Changes at a nanobody interface with a SnoaL-like polyketide cyclase

The surface covered here is formed by the first few residues of the target, the loop around I45 and Y47, and a strand running from E73 to F78. It is largely greasy, with an acidic pair, E73 and E74, at one edge. The target is a SnoaL-like polyketide cyclase from Scopulibacillus darangshiensis, and the binder is a nanobody. The structures and binding effects described here were all computed from models; none was measured.

Target sequence: MFISLFASFPTAKFIVERVTCNQRKDADEWDVAVRWRLQGIHEGIGYFGRPSNKPIKILGINHVRVRNEKIVEEWMAFDGMDVLKQIHTNAENTSSD

Starting nanobody: QVQLQESGGGLVQAGGSLRLSCAASGTIFRNNATGWYRQAPGKERELVAGISIPGSTTYADSVKGRFTISRDNAKNTVYLQMNSLKPEDTAVYYCAVNVPLSGSGRVQKIYWGQGTQVTVSS

This is the structural model for those sequences.
Amino acid sequence: MFISLFASFPTAKFIVERVTCNQRKDADEWDVAVRWRLQGIHEGIGYFGRPSNKPIKILGINHVRVRNEKIVEEWMAFDGMDVLKQIHTNAENTSSD
Amino acid sequence: QVQLQESGGGLVQAGGSLRLSCAASGTIFRNNATGWYRQAPGKERELVAGISIPGSTTYADSVKGRFTISRDNAKNTVYLQMNSLKPEDTAVYYCAVNVPLSGSGRVQKIYWGQGTQVTVSS
């Protein structure tokens, strides 16, 4: 679990959905793509402000470059807009039924 | 370009203490969430402790009450105080920081240190 998400969702379950590995032409370098899902509760203070205690689901992808069995670069992308929508959603909790 | 430099690892007897340091240039720790991770041979890298931008801390259950993360913004350094060390704490410890590449925060670059070995003997 990544530190920027762990602060907001400290008890969340991190689920790896797919890993793709490609060796670069240099045999000691690899490109690794990780598609993941995070499910939890917004109960921590972090990137998304004060805890809302809302359940959240996050989809994300990391790209990792590995050289000599060490991570030399890593990028993480996730839909922060969708996270904000989940945190601020009140329509599903207001039963119109 | 962000470069993180860990120090403070070494060999220590069970029950002992170590303090790890992660130094960087600039103001990286003041403006970004930072964490300590560890990886033992044959195991996945796990988050050990984190500190948020406002200074909130979080810990893995296995280290709660024994480890303390802290930040000194003036020195641009993050620390991990490790007390009551156990052989199970033996690992390479890594500092990492997540830096947003845009104002939206949708894409972040994760900068990793090179790691410092901690070995706890019985």

Residues are numbered sequentially along each chain. In the starting model, CDR3 did most of the work. Binder K109 formed a salt bridge with target E73 and lay against W75, which L101 also touched. I110 packed on target F2 and E74, while N98 and Q108 both hydrogen-bonded to S4. From CDR2, T58 rested on target F6. Each design below was compared with the incumbent, the best design so far, and its changes were kept only if it was predicted to bind better.

The first design carried G50V and T58I, both in CDR2. Its predicted binding was weaker than that of the incumbent. G50 had sat at the margin of target I3, and T58 had packed on F6. The variant's model was too uncertain to show what replaced those contacts. Both new side chains are bulkier, so crowding is a possible reason, though neither change was tested alone.

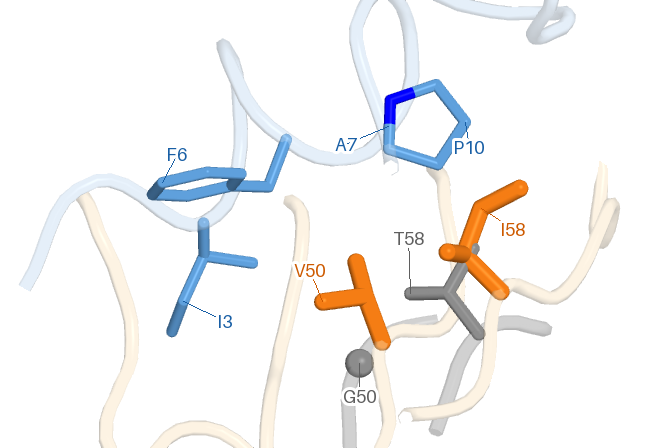
T58I and G50V near target residues I3, F6, A7 and P10, with the old side chains in gray, the new ones in orange and the target in blue. Dashes in these pictures mark polar contacts in a single prediction; the text follows the consensus of the predictions, so the two can differ.

The next design combined T34A in CDR1 with S104N in CDR3. Predicted affinity was about the same as the incumbent's. Residue 34 grazed target I3 before and after. Residue 104 stayed at the edge of Y47, with N104 also coming near G80. Such slight contacts probably leave little to gain or lose.

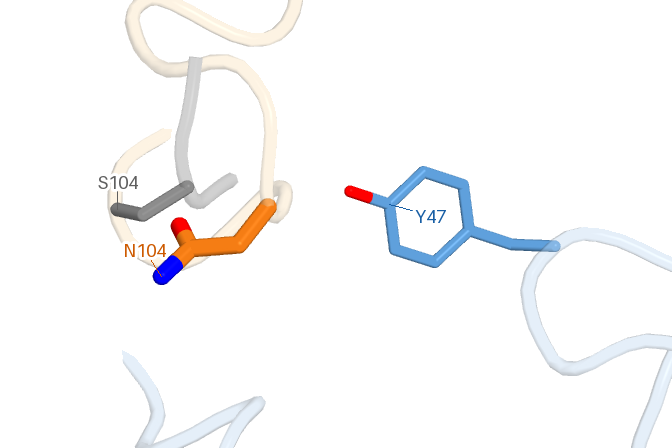
S104N beside target residue Y47.

T34D and S104T then revisited the same two positions. Again there was no clear difference in predicted binding. D34 still only brushed target I3, and T104 remained at the fringe of Y47. Elsewhere, binder A33 gained packing on S4 and P54 on I45, while L47 lost I3 and I110 lost F2. These gains and losses may have offset one another.

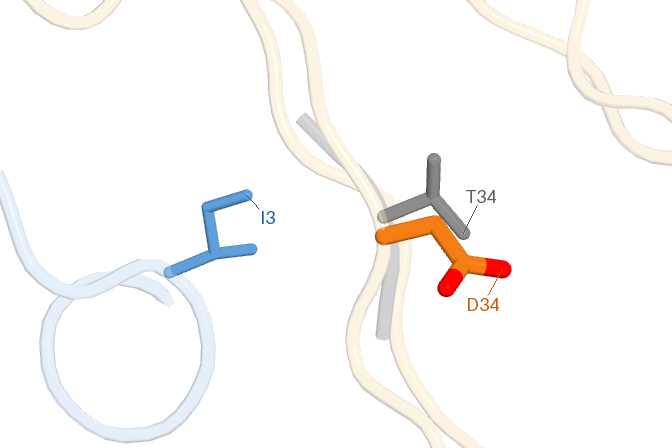
T34D beside target residue I3.

The following design paired S56V in CDR2 with K109T in CDR3. It was far inferior to the incumbent by the score. S56 had made only slight contact with target I45, whereas K109 had held a salt bridge with E73 and packed on W75. No reliable contacts could be read for the variant. Threonine carries no charge, so losing the attraction to E73 probably contributed, but the pairing leaves the share of each change open.

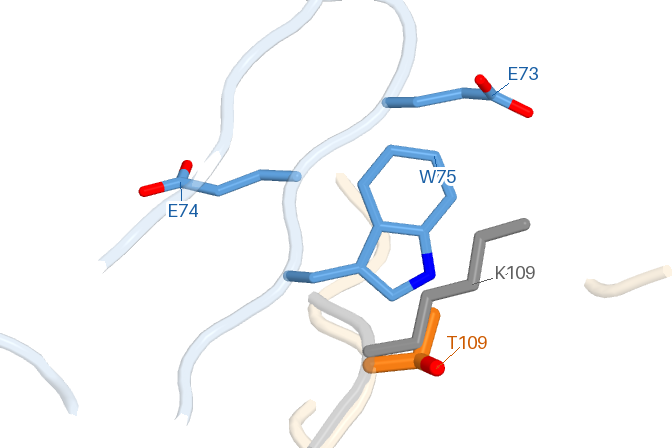
K109T near target residues E73, E74 and W75, with the variant laid onto the earlier design's pose.

G35M in CDR1 was joined to T58F in CDR2. Predicted binding was much weaker. G35 had lain close to target I3 without packing firmly, and T58 had covered F6. The new arrangement was not modelled with confidence. Both replacements are much larger than the originals, and lack of room is a plausible reason.

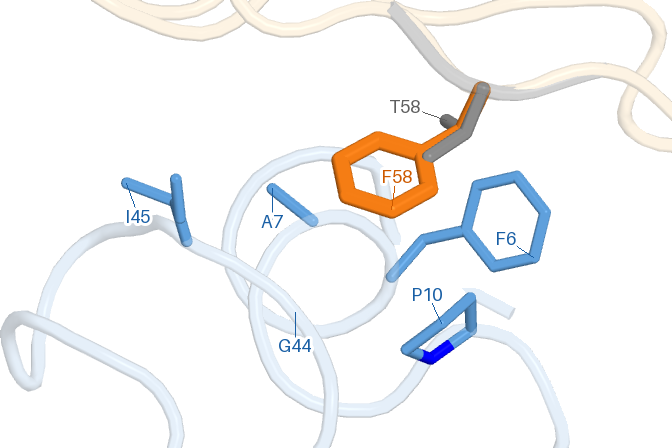
T58F near target residues F6, A7, P10, G44 and I45, with the variant laid onto the earlier design's pose.

S56P and K109E came next. The predicted affinity decreased, though less severely than with S56V + K109T. The incumbent's K109 paired with target E73; glutamate would bring a negative charge to an already acidic patch, and repulsion is a likely factor. Yet charge alone would not predict that this design should fare better than the threonine one. The partners at 56 also differed, and the uncertain model does not settle the matter.

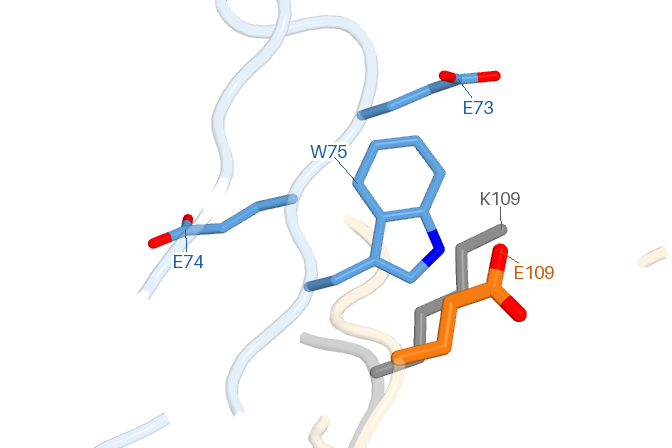
K109E near target residues E73, E74 and W75.

L101M and I110L, both in CDR3, exchanged one greasy side chain for another. Predicted binding was essentially unchanged. M101 still packed on target W75, and L110 kept its packing on F2 and E74 as well as its backbone-to-backbone hydrogen bond with E74. Binder V107 also came to rest on W75. Similar size and polarity probably explain the tolerance.

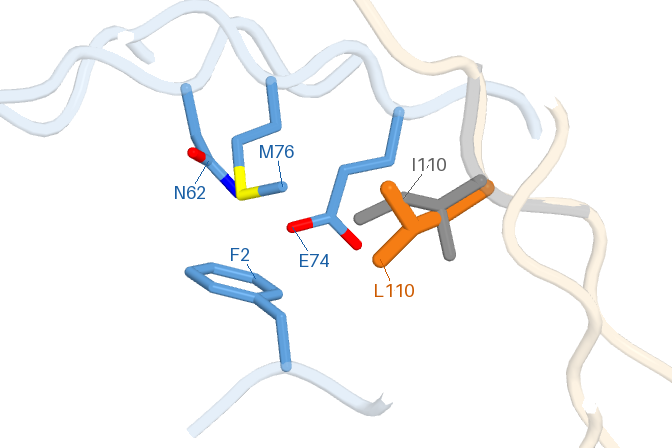
I110L near target residues F2, N62, E74 and M76.

G35Q was combined with Y59H. This design was inferior to the incumbent by the score. G35 had sat near target I3 and Y59 near F6, each only lightly. With no dependable pose for the variant, its contacts cannot be compared. Glutamine adds both bulk and polarity beside a greasy residue, which may have been unfavorable.

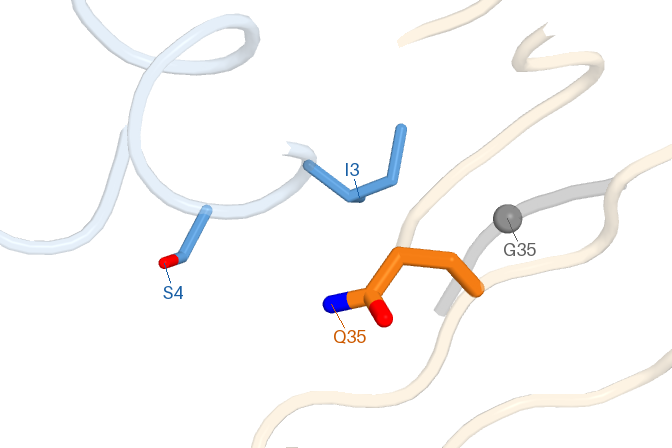
G35Q near target residues I3 and S4.

N98E and Q108F changed two CDR3 residues that both hydrogen-bonded to target S4. Predicted binding was far stronger, and both changes were carried forward. E98 kept the bond to S4, added side-chain hydrogen bonds to the backbones of I3 and S4, and packed on F2 and I3. F108 gave up its own bond to S4 but packed on Y47, M76 and F78, keeping the backbone pairing with M76. Binder Y37 also gained packing on I3. The aromatic ring presumably suits this greasy patch, but the two contributions were not separated.

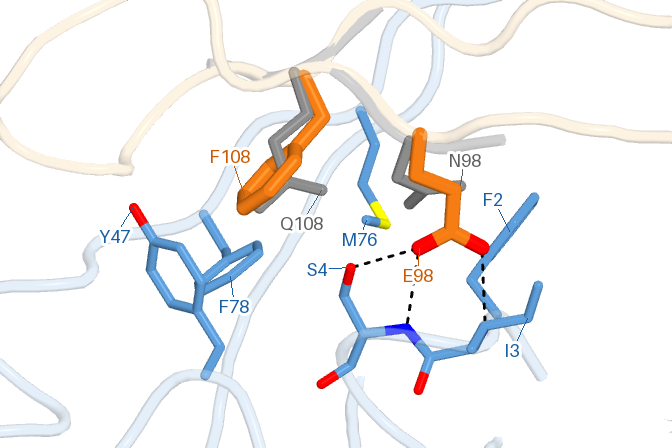
Q108F and N98E near target residues F2, I3, S4, Y47, M76 and F78.

To that incumbent were added T58N in CDR2 and R106F in CDR3. The predicted affinity increased again, and both changes were kept. N58 retained the packing on target F6 and A7 that T58 had made. R106 had touched M81; F106 spread over F48, F78, G80 and M81 while preserving the backbone bond with F78. Binder Y37 moved its hydrogen bond from the backbone of I3 to that of M1. Replacing a charged side chain with an aromatic one among greasy residues is the likelier source of the gain, though that remains an inference.

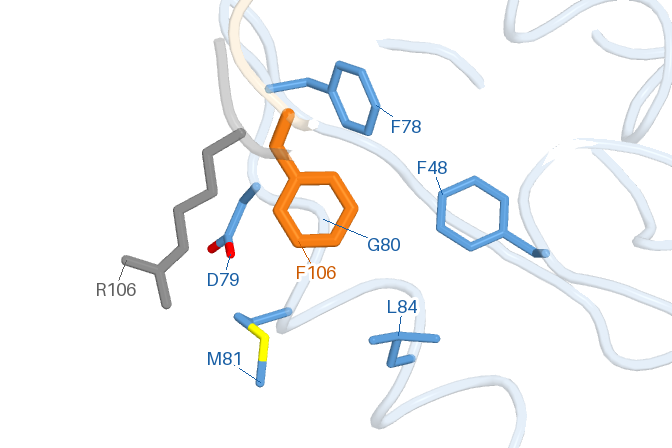
R106F near target residues F48, F78, D79, G80, M81 and L84.

G35Y and Y59S were then tried together. Predicted binding was much weaker than the incumbent's. Y35 did gain packing on target I3, but S59 lost the light touch on F6 that Y59 had supplied. Binder L47 also came away from I3, I53 from Y47 and P54 from G46. The large ring at 35 may have displaced its neighbors, costing more contact than it added.

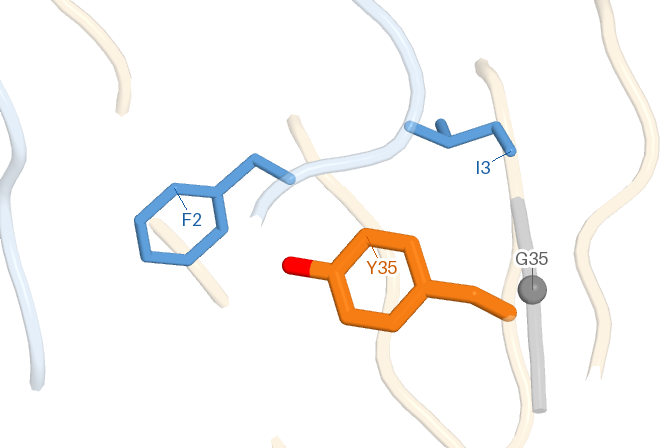
G35Y near target residues F2 and I3.

S102E and G105P were both placed in CDR3. This design was superior to the incumbent by the score, and both changes joined it. The contacts explain little of this. Neither S102 nor E102 held a steady target contact, and residue 105 made the same backbone hydrogen bond to target Y47 before and after. The only listed gain was binder V107 packing on W75. Proline stiffens a chain, which might help the loop hold its shape, but the model does not demonstrate it.

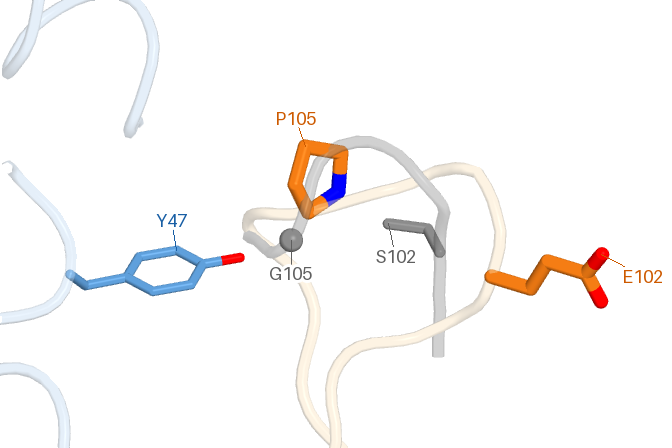
G105P and S102E near target residue Y47.

T34A returned, this time with S104H. Predicted affinity stayed about level. A34 remained at the edge of target I3, and neither serine nor histidine at 104 made lasting contact. Packing was lost by binder A33 on S4, P54 on G46 and N58 on A7, with no clear predicted cost.

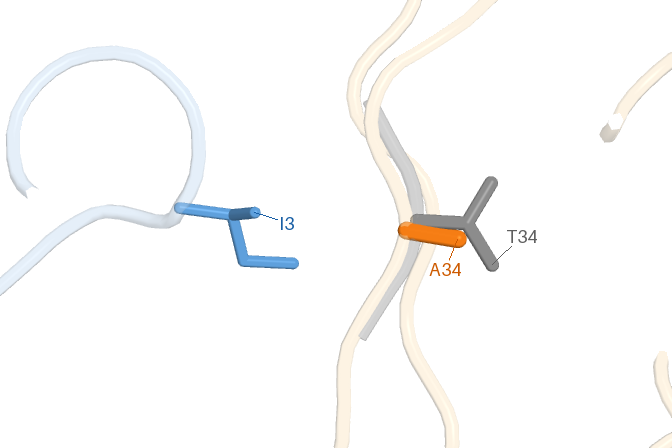
T34A beside target residue I3.

T34A was next coupled with I53S in CDR2. The design scored on a par with the incumbent. A34 behaved as before, while S53 lost the packing that I53 had made on target Y47. N58 also let go of A7, and F108 of S4. The contact from I53 therefore appears to contribute little to the prediction.

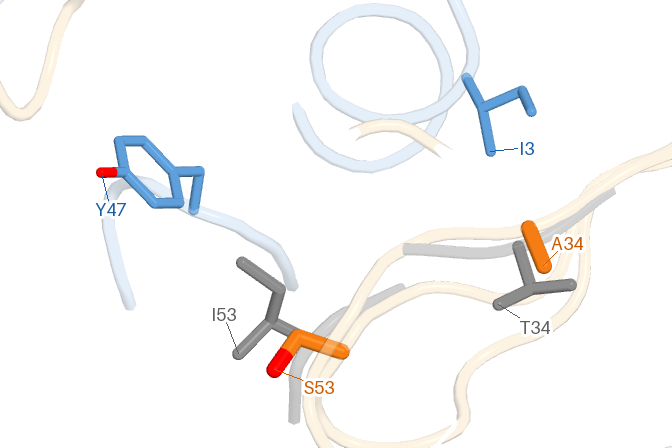
T34A and I53S near target residues I3 and Y47.

N58W and I110K altered CDR2 and CDR3 together. Predicted binding was weaker. W58 kept target F6 and reached P10, but lost A7. K110 bonded to the backbone of M1 and kept its contacts with E74, yet no longer packed on F2, which F108 now touched instead. Binder I53 and P54 also lost Y47 and G46. Exchanging a greasy side chain for a charged one beside F2 may have hurt, but tryptophan could equally be responsible.

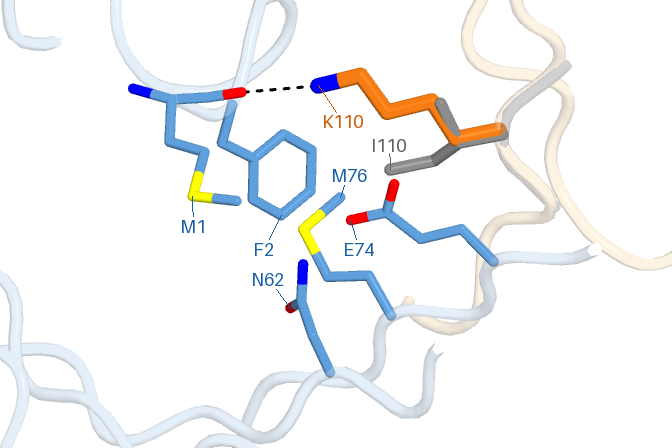
I110K near target residues M1, F2, N62, E74 and M76.

S56I was paired with V107I. There was no meaningful change in predicted affinity. S56 had hydrogen-bonded to the backbone of target I45; I56 packed on that residue instead. I107 stayed against W75, as V107 had. One kind of contact seems to have substituted for the other at 56, while the greasy character at 107 was preserved.

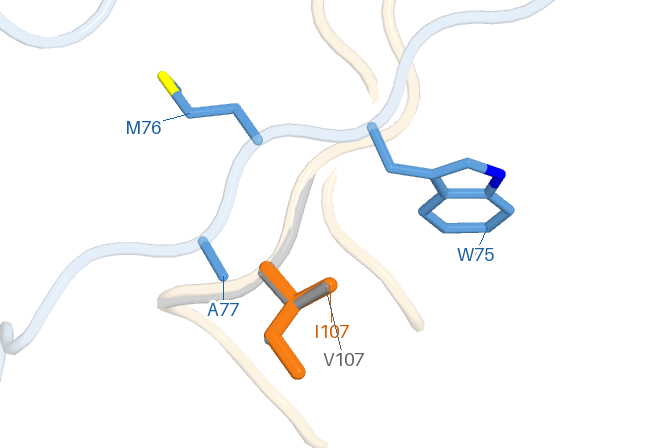
V107I near target residues W75, M76 and A77.

I53S and V107I followed. Once more, predicted binding held steady. S53 gave up target Y47, I107 kept W75, and binder F108 lost its packing on S4. This agrees with the earlier serine design in suggesting that I53 is not essential.

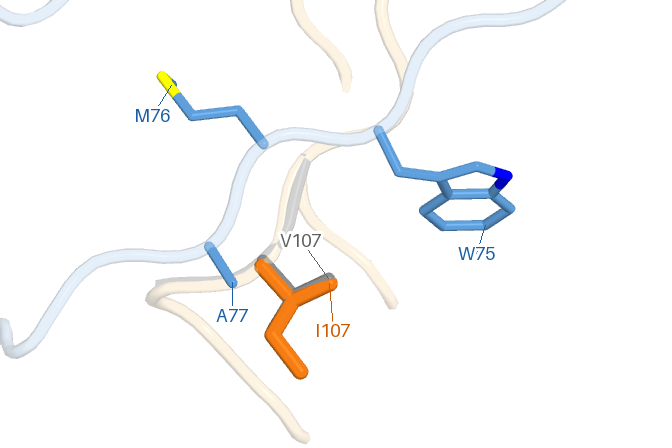
V107I near target residues W75, M76 and A77.

S52G was joined to E98F. The design was far inferior by the score. S52 had skirted target A7, I45 and G46, and G52 touched nothing steadily. F98 still packed on F2 and I3 and added M76, but every hydrogen bond from E98 to I3 and S4 vanished. Binder A33, I53 and P54 lost contacts as well. Loss of the polar bonds is a reasonable explanation, though S52G may have contributed.

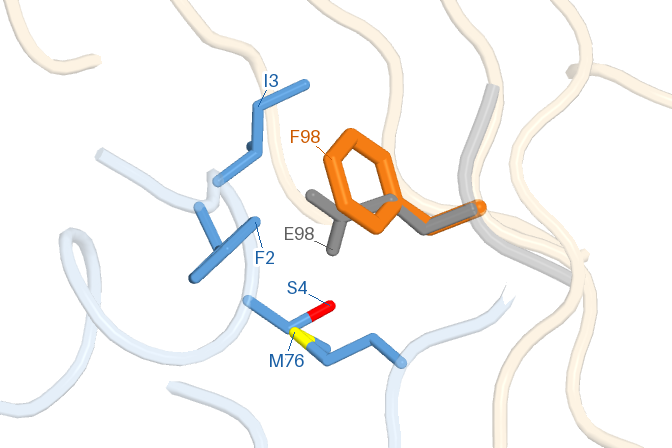
E98F near target residues F2, I3, S4 and M76.

The last design held E98Q and P105F. Predicted affinity decreased. Q98 kept its hydrogen bonds to target S4 and that residue's backbone, but lost the bond to the backbone of I3 and the packing on F2 and I3. F105 gained broad packing on Y47, F48, G80, M81 and L84, while its neighbor F106 gave up Y47 and F48. The new ring may partly have taken the old one's place, so more contact at 105 brought no overall benefit.

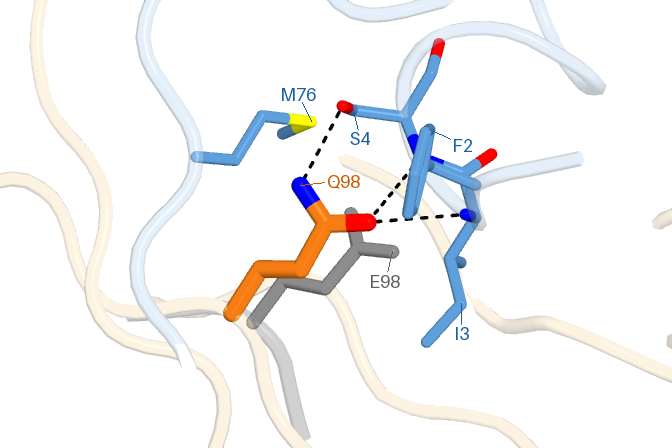
E98Q near target residues F2, I3, S4 and M76.

The best design overall was therefore the start with N98E + Q108F + T58N + R106F + S102E + G105P, predicted to bind far more strongly than the starting nanobody.

Final nanobody: QVQLQESGGGLVQAGGSLRLSCAASGTIFRNNATGWYRQAPGKERELVAGISIPGSTNYADSVKGRFTISRDNAKNTVYLQMNSLKPEDTAVYYCAVEVPLEGSPFVFKIYWGQGTQVTVSS

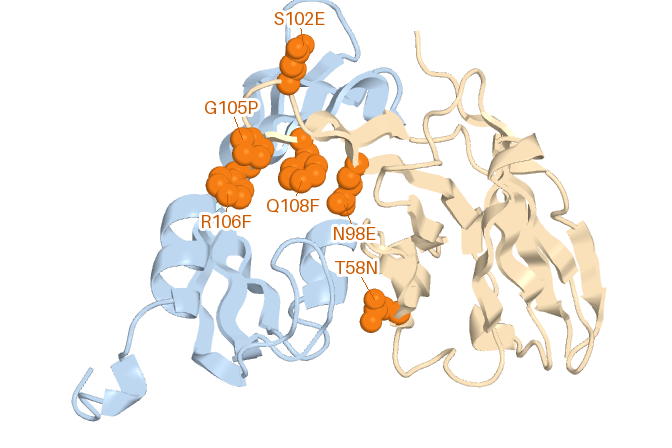
The whole final complex, with the target in pale blue, the binder in pale orange and the side chains that differ from the start as orange spheres.

Taken together, the predictions favor a binder that meets this target mainly through CDR3. At 98 they favor glutamate, which both packs on and hydrogen-bonds to the target's first residues; phenylalanine and glutamine fared worse there, though always alongside another change. At 106 and 108 they favor phenylalanine against the greasy surface around Y47, M76, F78 and M81. Positions 101, 107 and 110 call for greasy side chains, and modest swaps among these were tolerated. Lysine at 109 is best kept: threonine and glutamate both came with losses, although position 56 changed each time, and the final model shows K109 packing on W75 rather than bridging to E73. In CDR1, glycine at 35 is the safer choice, since methionine, glutamine and tyrosine all appeared in weaker designs. At 58, threonine or asparagine looks preferable to isoleucine, phenylalanine or tryptophan, again with partners clouding the picture. Positions 34, 53 and 104 seem to offer little either way. The benefit of S102E + G105P remains unexplained by contacts and is best treated as a joint effect.